The starting design is a 76-residue minibinder with three helices, modelled against a DUF2849 domain-containing protein from Hyphomicrobiales.

Target: MSGKRQDLQVVTANRLKDGAVVWLGAGGQWFDNINAAKVFAPEKVAEGLADAADAVSRQEIVGPDAIAVTQAGGEIVPVRLRERIRAQGPSIRPKVGRPITLFEDAA

Starting binder: PSLEEVIKKFKELNLKLNEAERKFDNGEYEETEKILKEIYLEARPYKKAAIKFGGALLLLGLWSAFIQIIKWYDNQ

The predicted pose of the binder on its target:
């Protein structure tokens, strides 16, 4: 019944040399901004995971995983809080209707 | 602290992060933020150790989100 959200995924990992959070973009490249990630439909995510496996074999990344995302306001937003934390510190959020940020910007 | 002590601490924090995820999924955003602040306060003293043992923690799935929490709060 909720297949629409399940249709959108990105591939994330950590860069081996410095531990940075990265996302797989077009052309098999890895970016440190989730908004550069390639968004996969379910039938295409295996291609991303194969690219990630190649990058693991070249010791470029560790821990690749396909994660669920939504698109909101032109941005890619992970569904799970854990992945939002990995992507958005500091947070990028709309002010109205306040989606969860890691911490309020009123600090 | 030893690697064993650091792993034990971060496993405890991971349970708290799971609770924060449940609150977040239920729309309880104020409680989510409270739990994340608690995680920061408990993790902060382990920052240097987490960096030292970062490879081990990363492979165990106990590093990436927590280091982001520490860094984010330290930069507020």
């Amino acid at each position: 019944m909720s297949g629409k959200r399940q249709d959108l995924q990105v591939v994330t990992a950590n860069r081996l040399k410095d531990g940075a959070v990265v996302w797989l973009g077009a052309g098999g490249q890895w970016f440190d901004n989730i908004n550069a990630a390639k968004v996969f439909a379910p039938e295409k995510v295996a291609e991303g995971l194969a690219d990630a496996a190649d990058a693991v074999s070249r010791q470029e990344i560790v821990g690749p995983d396909a994660i669920a995302v939504t698109q909101a306001g032109g941005e890619i937003v992970p569904v799970r809080l854990r992945e939002r934390i990995r992507a958005q510190g500091p947070s990028i959020r709309p002010k109205v209707g306040r989606p969860i940020t890691l911490f309020e910007d009123a600090a | 602290p030893s690697l064993e002590e650091v792993i034990k601490k971060f496993k405890e924090l991971n349970l708290k992060l799971n609770e924060a995820e449940r609150k977040f999924d239920n729309g309880e955003y104020e409680e989510t933020e409270k739990i994340l602040k608690e995680i920061y306060l408990e993790a902060r003293p382990y920052k240097k150790a987490a960096i030292k043992f970062g490879g081990a923690l990363l492979l165990l799935g106990l590093w990436s989100a927590f280091i982001q929490i520490i860094k984010w709060y330290d930069n507020q």

The binder's first helix lies along target residues Arg80 to Arg84. Its second helix and the following loop reach target Asn14, Gly19 and Val62, while its third helix covers target Ile85, Gly89 and Pro90. Nothing here has been assayed: all structures and effects on binding are computed predictions.

Each mutant is compared with the parent, the best design up to that point. Residues belong to the binder unless marked as the target's.

The first mutant, p.Tyr29Met, replaces a second-helix ring that rests on target Ile100. It performs like the parent in silico and is set aside. Methionine meets target Ile92 instead, apparently trading one hydrophobic contact for another.

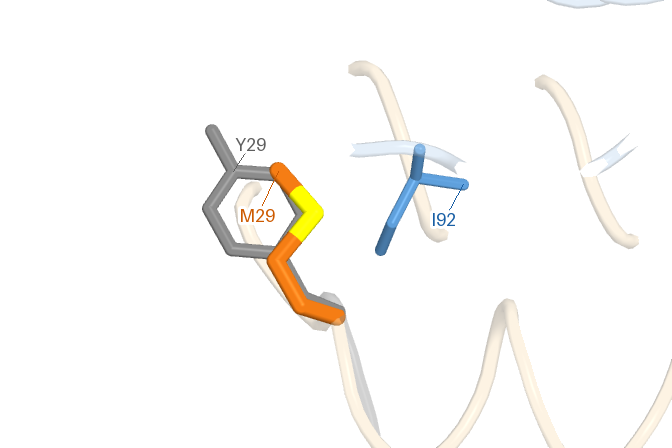
The p.Tyr29Met swap near target Ile92, with the old binder overlaid on the new pose (old side chain gray, new orange, target blue). Throughout, dashed lines are the polar contacts of just the one model drawn; a bond that most other predictions lack is treated as absent in the text.

In p.Phe24Ala/p.Tyr73Leu, the phenylalanine being replaced lies against target Leu81 and Arg84, while the tyrosine grazes target Phe103. The mutant is predicted to bind far worse. Ala24 hardly reaches target Leu81, Leu73 has no lasting contact, and Ser64 loses its hydrogen bonds to the target. Losing the Phe24 ring is a plausible cause, although the swaps are not separated.

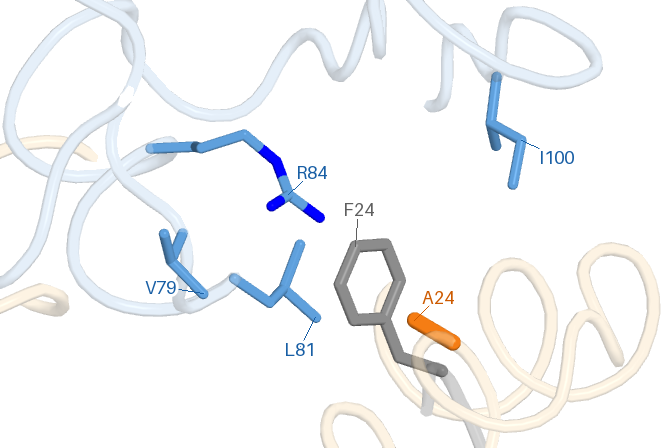
The p.Phe24Ala swap with target Val79, Leu81, Arg84 and Ile100.

The swap p.Leu58Val shortens a second-helix side chain touching target Asn14 and Val62. It underperforms in silico. Valine keeps only the contact with target Val62, suggesting that leucine's extra reach matters.

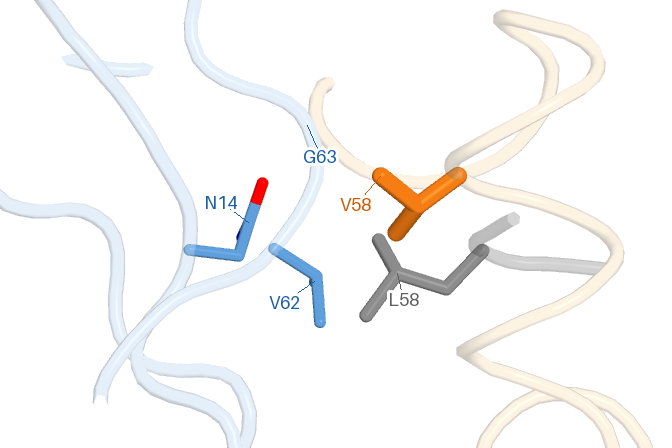
The p.Leu58Val swap with target Asn14, Val62 and Gly63.

Next, p.Glu21Met/p.Tyr73Phe removes the tyrosine's hydroxyl and replaces a glutamate that forms a salt bridge with target Arg80, touches target Leu81 and hydrogen-bonds to the backbone of target Arg82. Predicted binding is worse. Phe73 reaches target Pro90 and Met21 lies against target Leu81 and Arg82, but these contacts probably cannot repay the lost polar interactions.

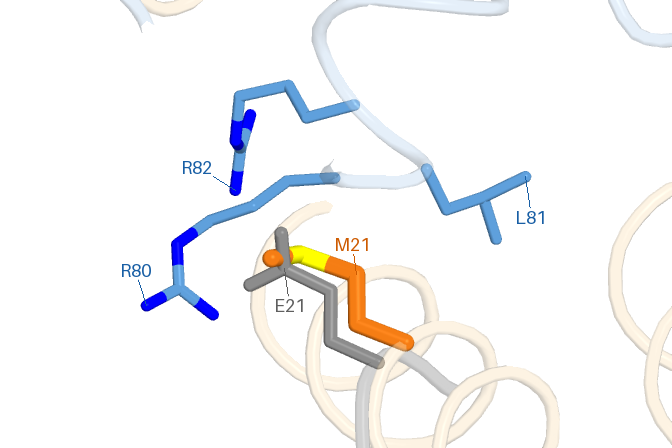
The p.Glu21Met swap with target Arg80, Leu81 and Arg82.

The mutant p.Leu17Trp/p.Glu21Asp shortens the same glutamate and enlarges a leucine resting on target Arg82. It underperforms by a wide margin in silico. Asp21 pairs with target Arg80 and Arg82 but gives up the backbone hydrogen bond. Trp17 reaches target Ile85 as Ile69 loses hold of it. Either the added bulk or the shorter acid could be responsible.

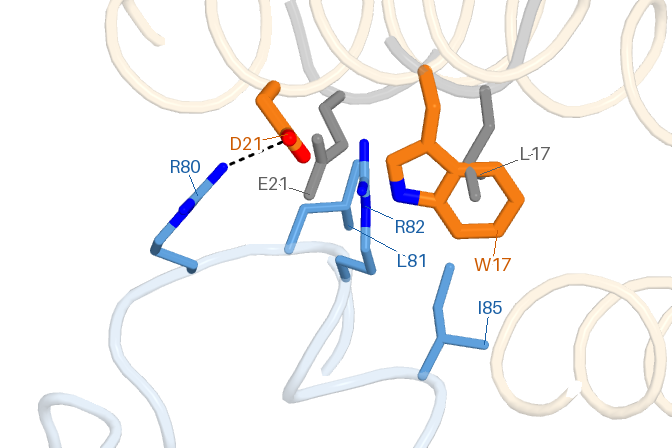
The p.Leu17Trp/p.Glu21Asp swaps with target Arg80, Leu81, Arg82 and Ile85.

With p.Gly54Arg, a second-helix position lacking any steady target contact acquires a side chain. The mutant is predicted to bind better and becomes the parent. The pose shifts: Arg54 lies against target Asp18 and hydrogen-bonds to the backbone of target Lys17, while Leu58 and Trp63 gain contacts with target Gly19. Closer seating against this loop may explain the gain, and replacing glycine may also steady the helix.

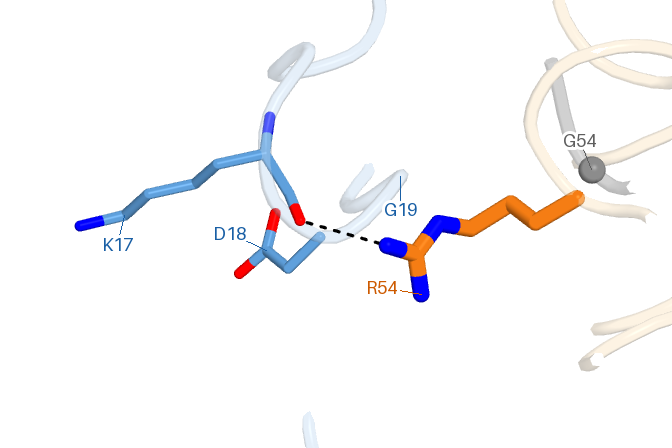
The p.Gly54Arg swap with target Lys17, Asp18 and Gly19.

In the third helix, p.Gln68Phe replaces a glutamine that now touches target Arg86 and hydrogen-bonds to its backbone. A large drop in predicted binding follows. The ring meets target Val21, and the distant Thr32 slips off target Ile92. A bulky, nonpolar group may fit poorly here and disturb the binder's seating.

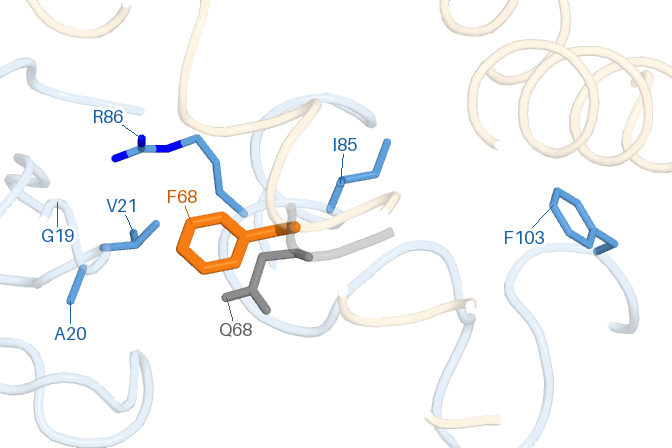
The p.Gln68Phe swap with target Val21, Ile85, Arg86 and nearby residues.

The loop swap p.Ala65Pro alters a residue that only brushes target Arg82, Ile85 and Arg86. It outperforms the parent in silico and is carried forward. Proline settles against target Ile85, and Ser64 regains a hydrogen bond to target Asn14, although Gln68 loses its backbone bond. The ring probably adds hydrophobic contact while stiffening the loop.

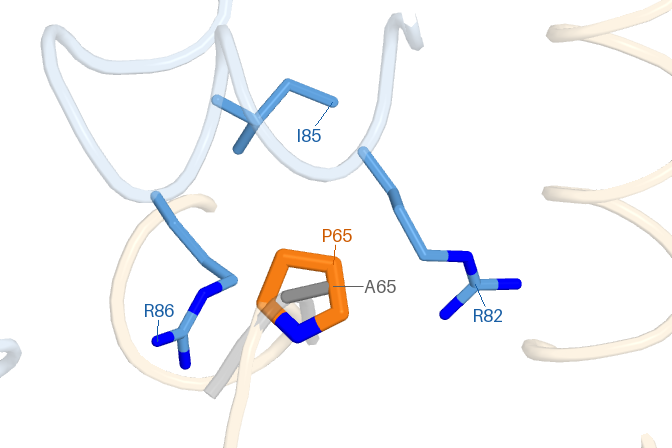
The p.Ala65Pro swap with target Arg82, Ile85 and Arg86.

In the same loop, p.Trp63Ala removes an indole that covers target Gly19, at a position hydrogen-bonded to that glycine's backbone. This mutant is predicted to bind much worse. Alanine makes no steady contact, and Arg54 and Pro65 lose contacts too. Glycine leaves its backbone accessible to a flat ring, so the tryptophan likely anchors this region.

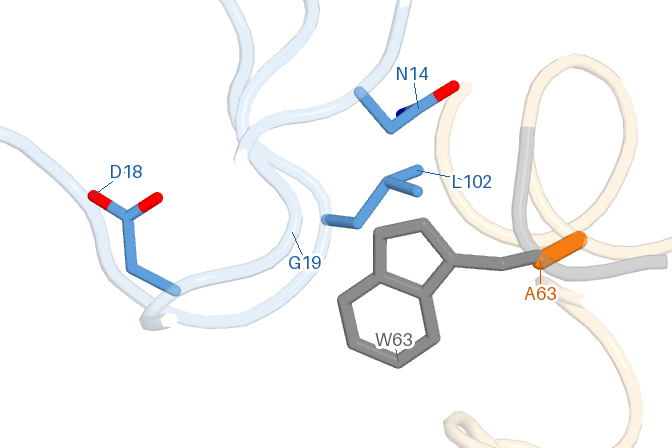
The p.Trp63Ala swap with target Asn14, Asp18, Gly19 and Leu102.

The mutant p.Leu17Ala/p.Tyr40His trims the leucine lying on target Arg82 and changes a tyrosine with no steady target contact. It underperforms in silico. Ala17 scarcely reaches the arginine, Glu21 lets go of it, and His40 stays clear of the target. Lost cover over the arginine is the likelier cause, but His40 could affect the binder's fold.

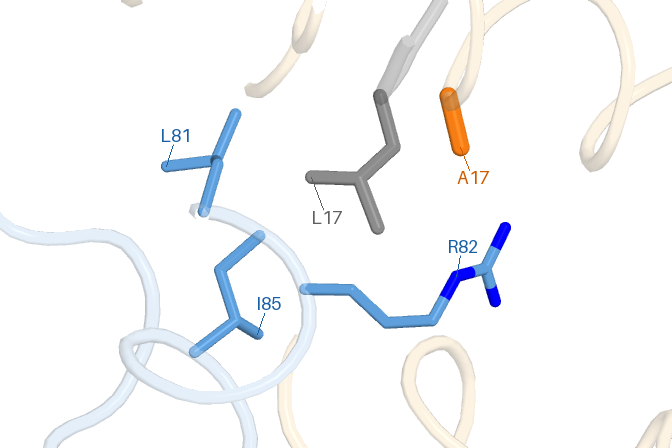
The p.Leu17Ala swap with target Leu81, Arg82 and Ile85.

The swap p.Leu15Lys puts a charge at a first-helix position with no stable target contact. Predicted binding is essentially unchanged, and the parent stays. Lysine also makes no contact, which probably explains the tolerance.

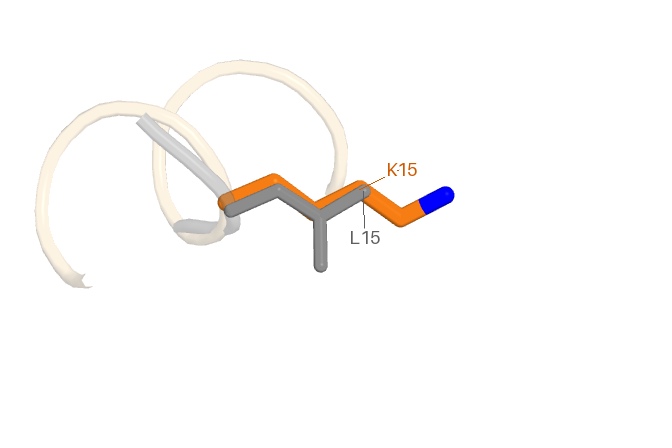
The p.Leu15Lys swap, with no target residue close enough to draw.

In p.Tyr29Thr/p.Gln68Glu, the outgoing tyrosine now rests on target Ile92, and the glutamine skims target Val21, Ile85, Arg86 and Pro90. The pair is predicted to bind better, making this mutant the parent. Thr29 retains the isoleucine contact, Glu68 leans on target Val21, and Thr32 gains target Leu81. An acid may suit this arginine-rich surface, but no new salt bridge appears, and neither swap can be credited alone.

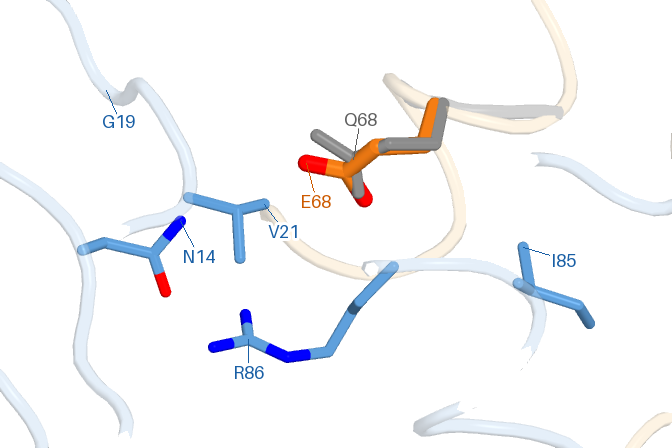
The p.Gln68Glu swap with target Val21, Ile85, Arg86 and nearby residues.

The swap p.Thr32Ser removes a methyl group from a residue touching target Leu81 and Ile92. It matches the parent in silico and is not kept. Serine hardly reaches either residue, and Glu33 loses its salt bridge to target Arg93, so these contacts seem to contribute little.

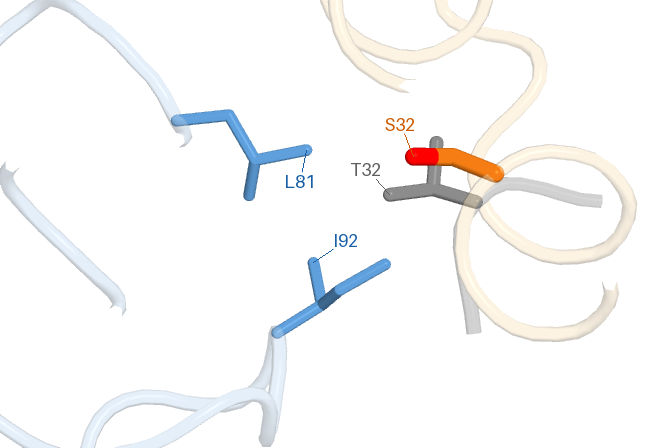
The p.Thr32Ser swap with target Leu81 and Ile92.

With p.Arg54Leu, a hydrophobic residue replaces the arginine that touches target Asp18 and bonds to the backbone of target Lys17. The mutant is predicted to bind about as well, leaving the parent in place. Leucine loses the bond but still touches the aspartate, suggesting that occupying this space matters more than charge.

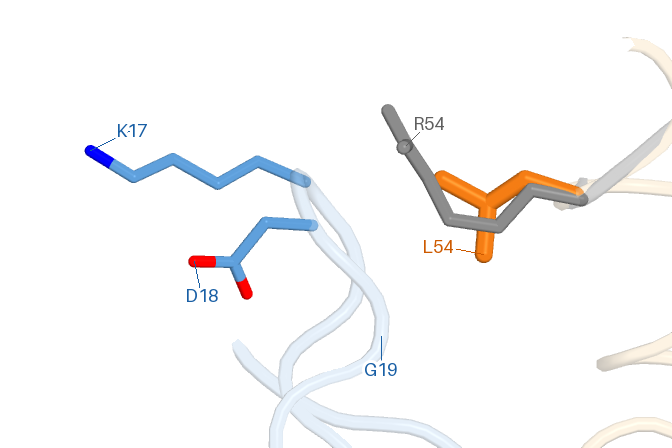
The p.Arg54Leu swap with target Lys17, Asp18 and Gly19.

The swap p.Leu36His introduces a polar ring where leucine meets target Leu81, Ile85 and Pro90. It makes no clear difference in silico and is not adopted. Histidine keeps these contacts and hydrogen-bonds to the proline's backbone, perhaps just offsetting the cost of burying a polar group.

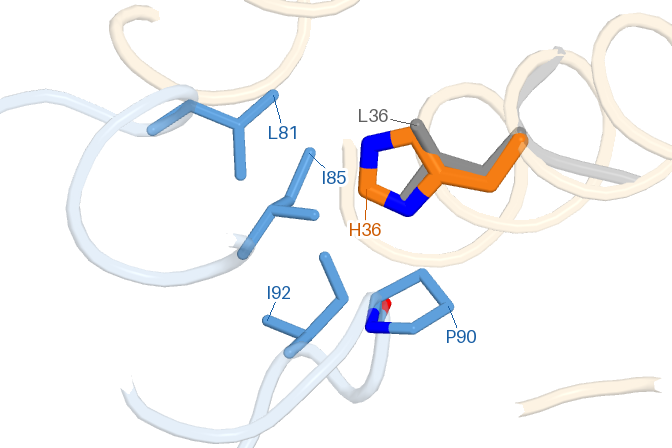
The p.Leu36His swap with target Leu81, Ile85, Pro90 and Ile92, the old binder overlaid on the new pose.

The mutant p.Arg54Met again replaces the arginine beside target Lys17 and Asp18. Predicted binding holds level, and arginine stays. Like leucine, methionine touches the aspartate without the hydrogen bond, further evidence that the bond is dispensable.

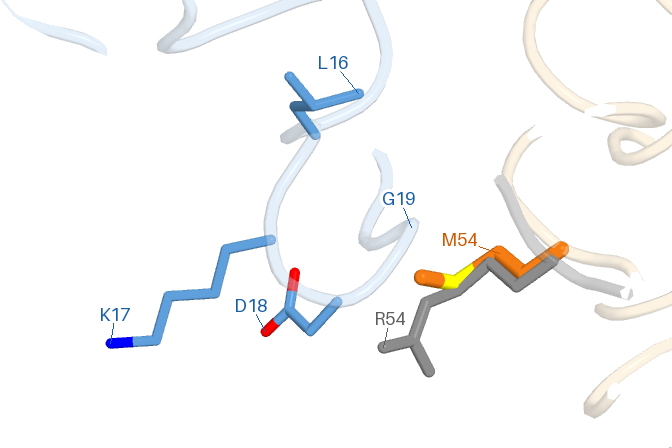
The p.Arg54Met swap with target Leu16, Lys17, Asp18 and Gly19.

In p.Asn14Asp, an acid replaces the binder asparagine that hydrogen-bonds to target Arg82. The mutant performs on a par with the parent in silico, so it is not retained. Asp14 forms a salt bridge with the arginine, but Glu21 loses its contacts there, which may cancel the benefit.

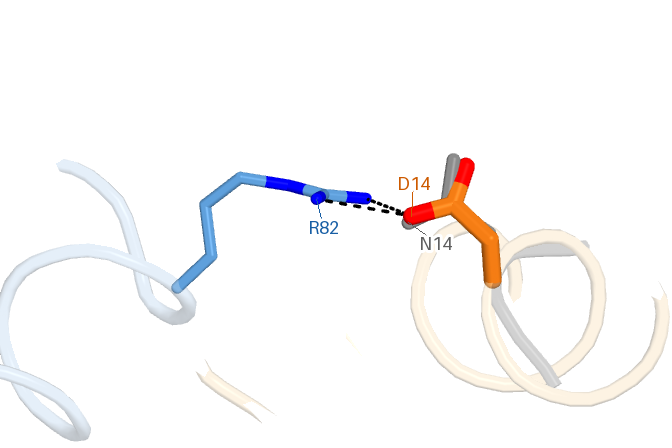
The p.Asn14Asp swap with target Arg82.

The swap p.Glu33Asp shortens an acid that touches target Ile92 and forms a salt bridge with target Arg93. It is predicted to bind neither better nor worse, and the parent stands. Aspartate preserves both interactions, so length seems unimportant here.

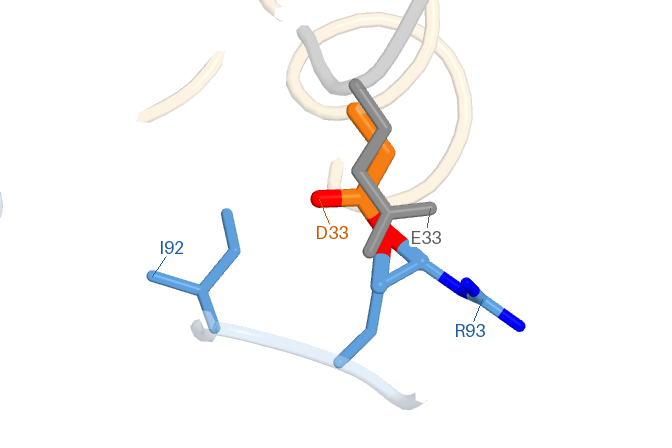
The p.Glu33Asp swap with target Ile92 and Arg93.

The best design overall is p.Tyr29Thr/p.Gly54Arg/p.Ala65Pro/p.Gln68Glu. It is predicted to bind far better than the starting design, with a confidently modelled interface.

Final binder: PSLEEVIKKFKELNLKLNEAERKFDNGETEETEKILKEIYLEARPYKKAAIKFRGALLLLGLWSPFIEIIKWYDNQ

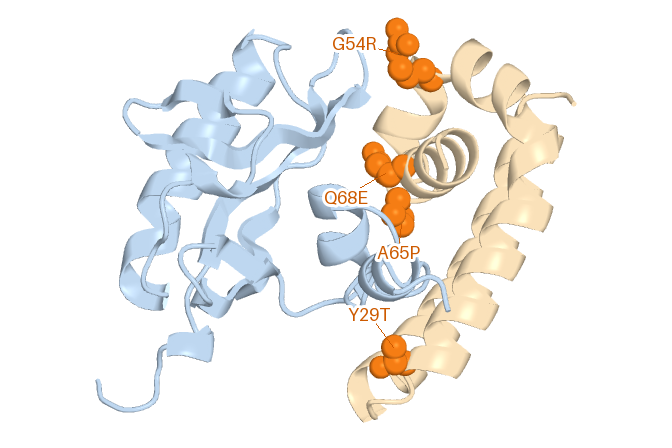
The final complex, with the target pale blue, the binder pale orange and side chains that differ from the start as orange spheres.

The predictions favor a binder that holds two regions of this target together. Around target Asn14 to Gly19, they favor tryptophan at binder position 63, leucine's reach at 58, and a substantial side chain at 54, where arginine, leucine and methionine serve similarly. Along target Arg80 to Arg86, they favor proline at 65 against target Ile85. They also support keeping Leu17, Glu21 and Phe24 for hydrophobic cover and charge pairing, though this evidence comes from paired swaps. Glu68 is favored in combination with Thr29.

Binder positions 14, 15, 32, 33 and 36 tolerate the swaps tried, and an extra hydrogen bond or salt bridge brings no automatic gain. The changes to avoid, according to the predictions, are shrinking the hydrophobic anchors, especially Trp63, placing phenylalanine at 68 and, less certainly, shortening or neutralizing Glu21.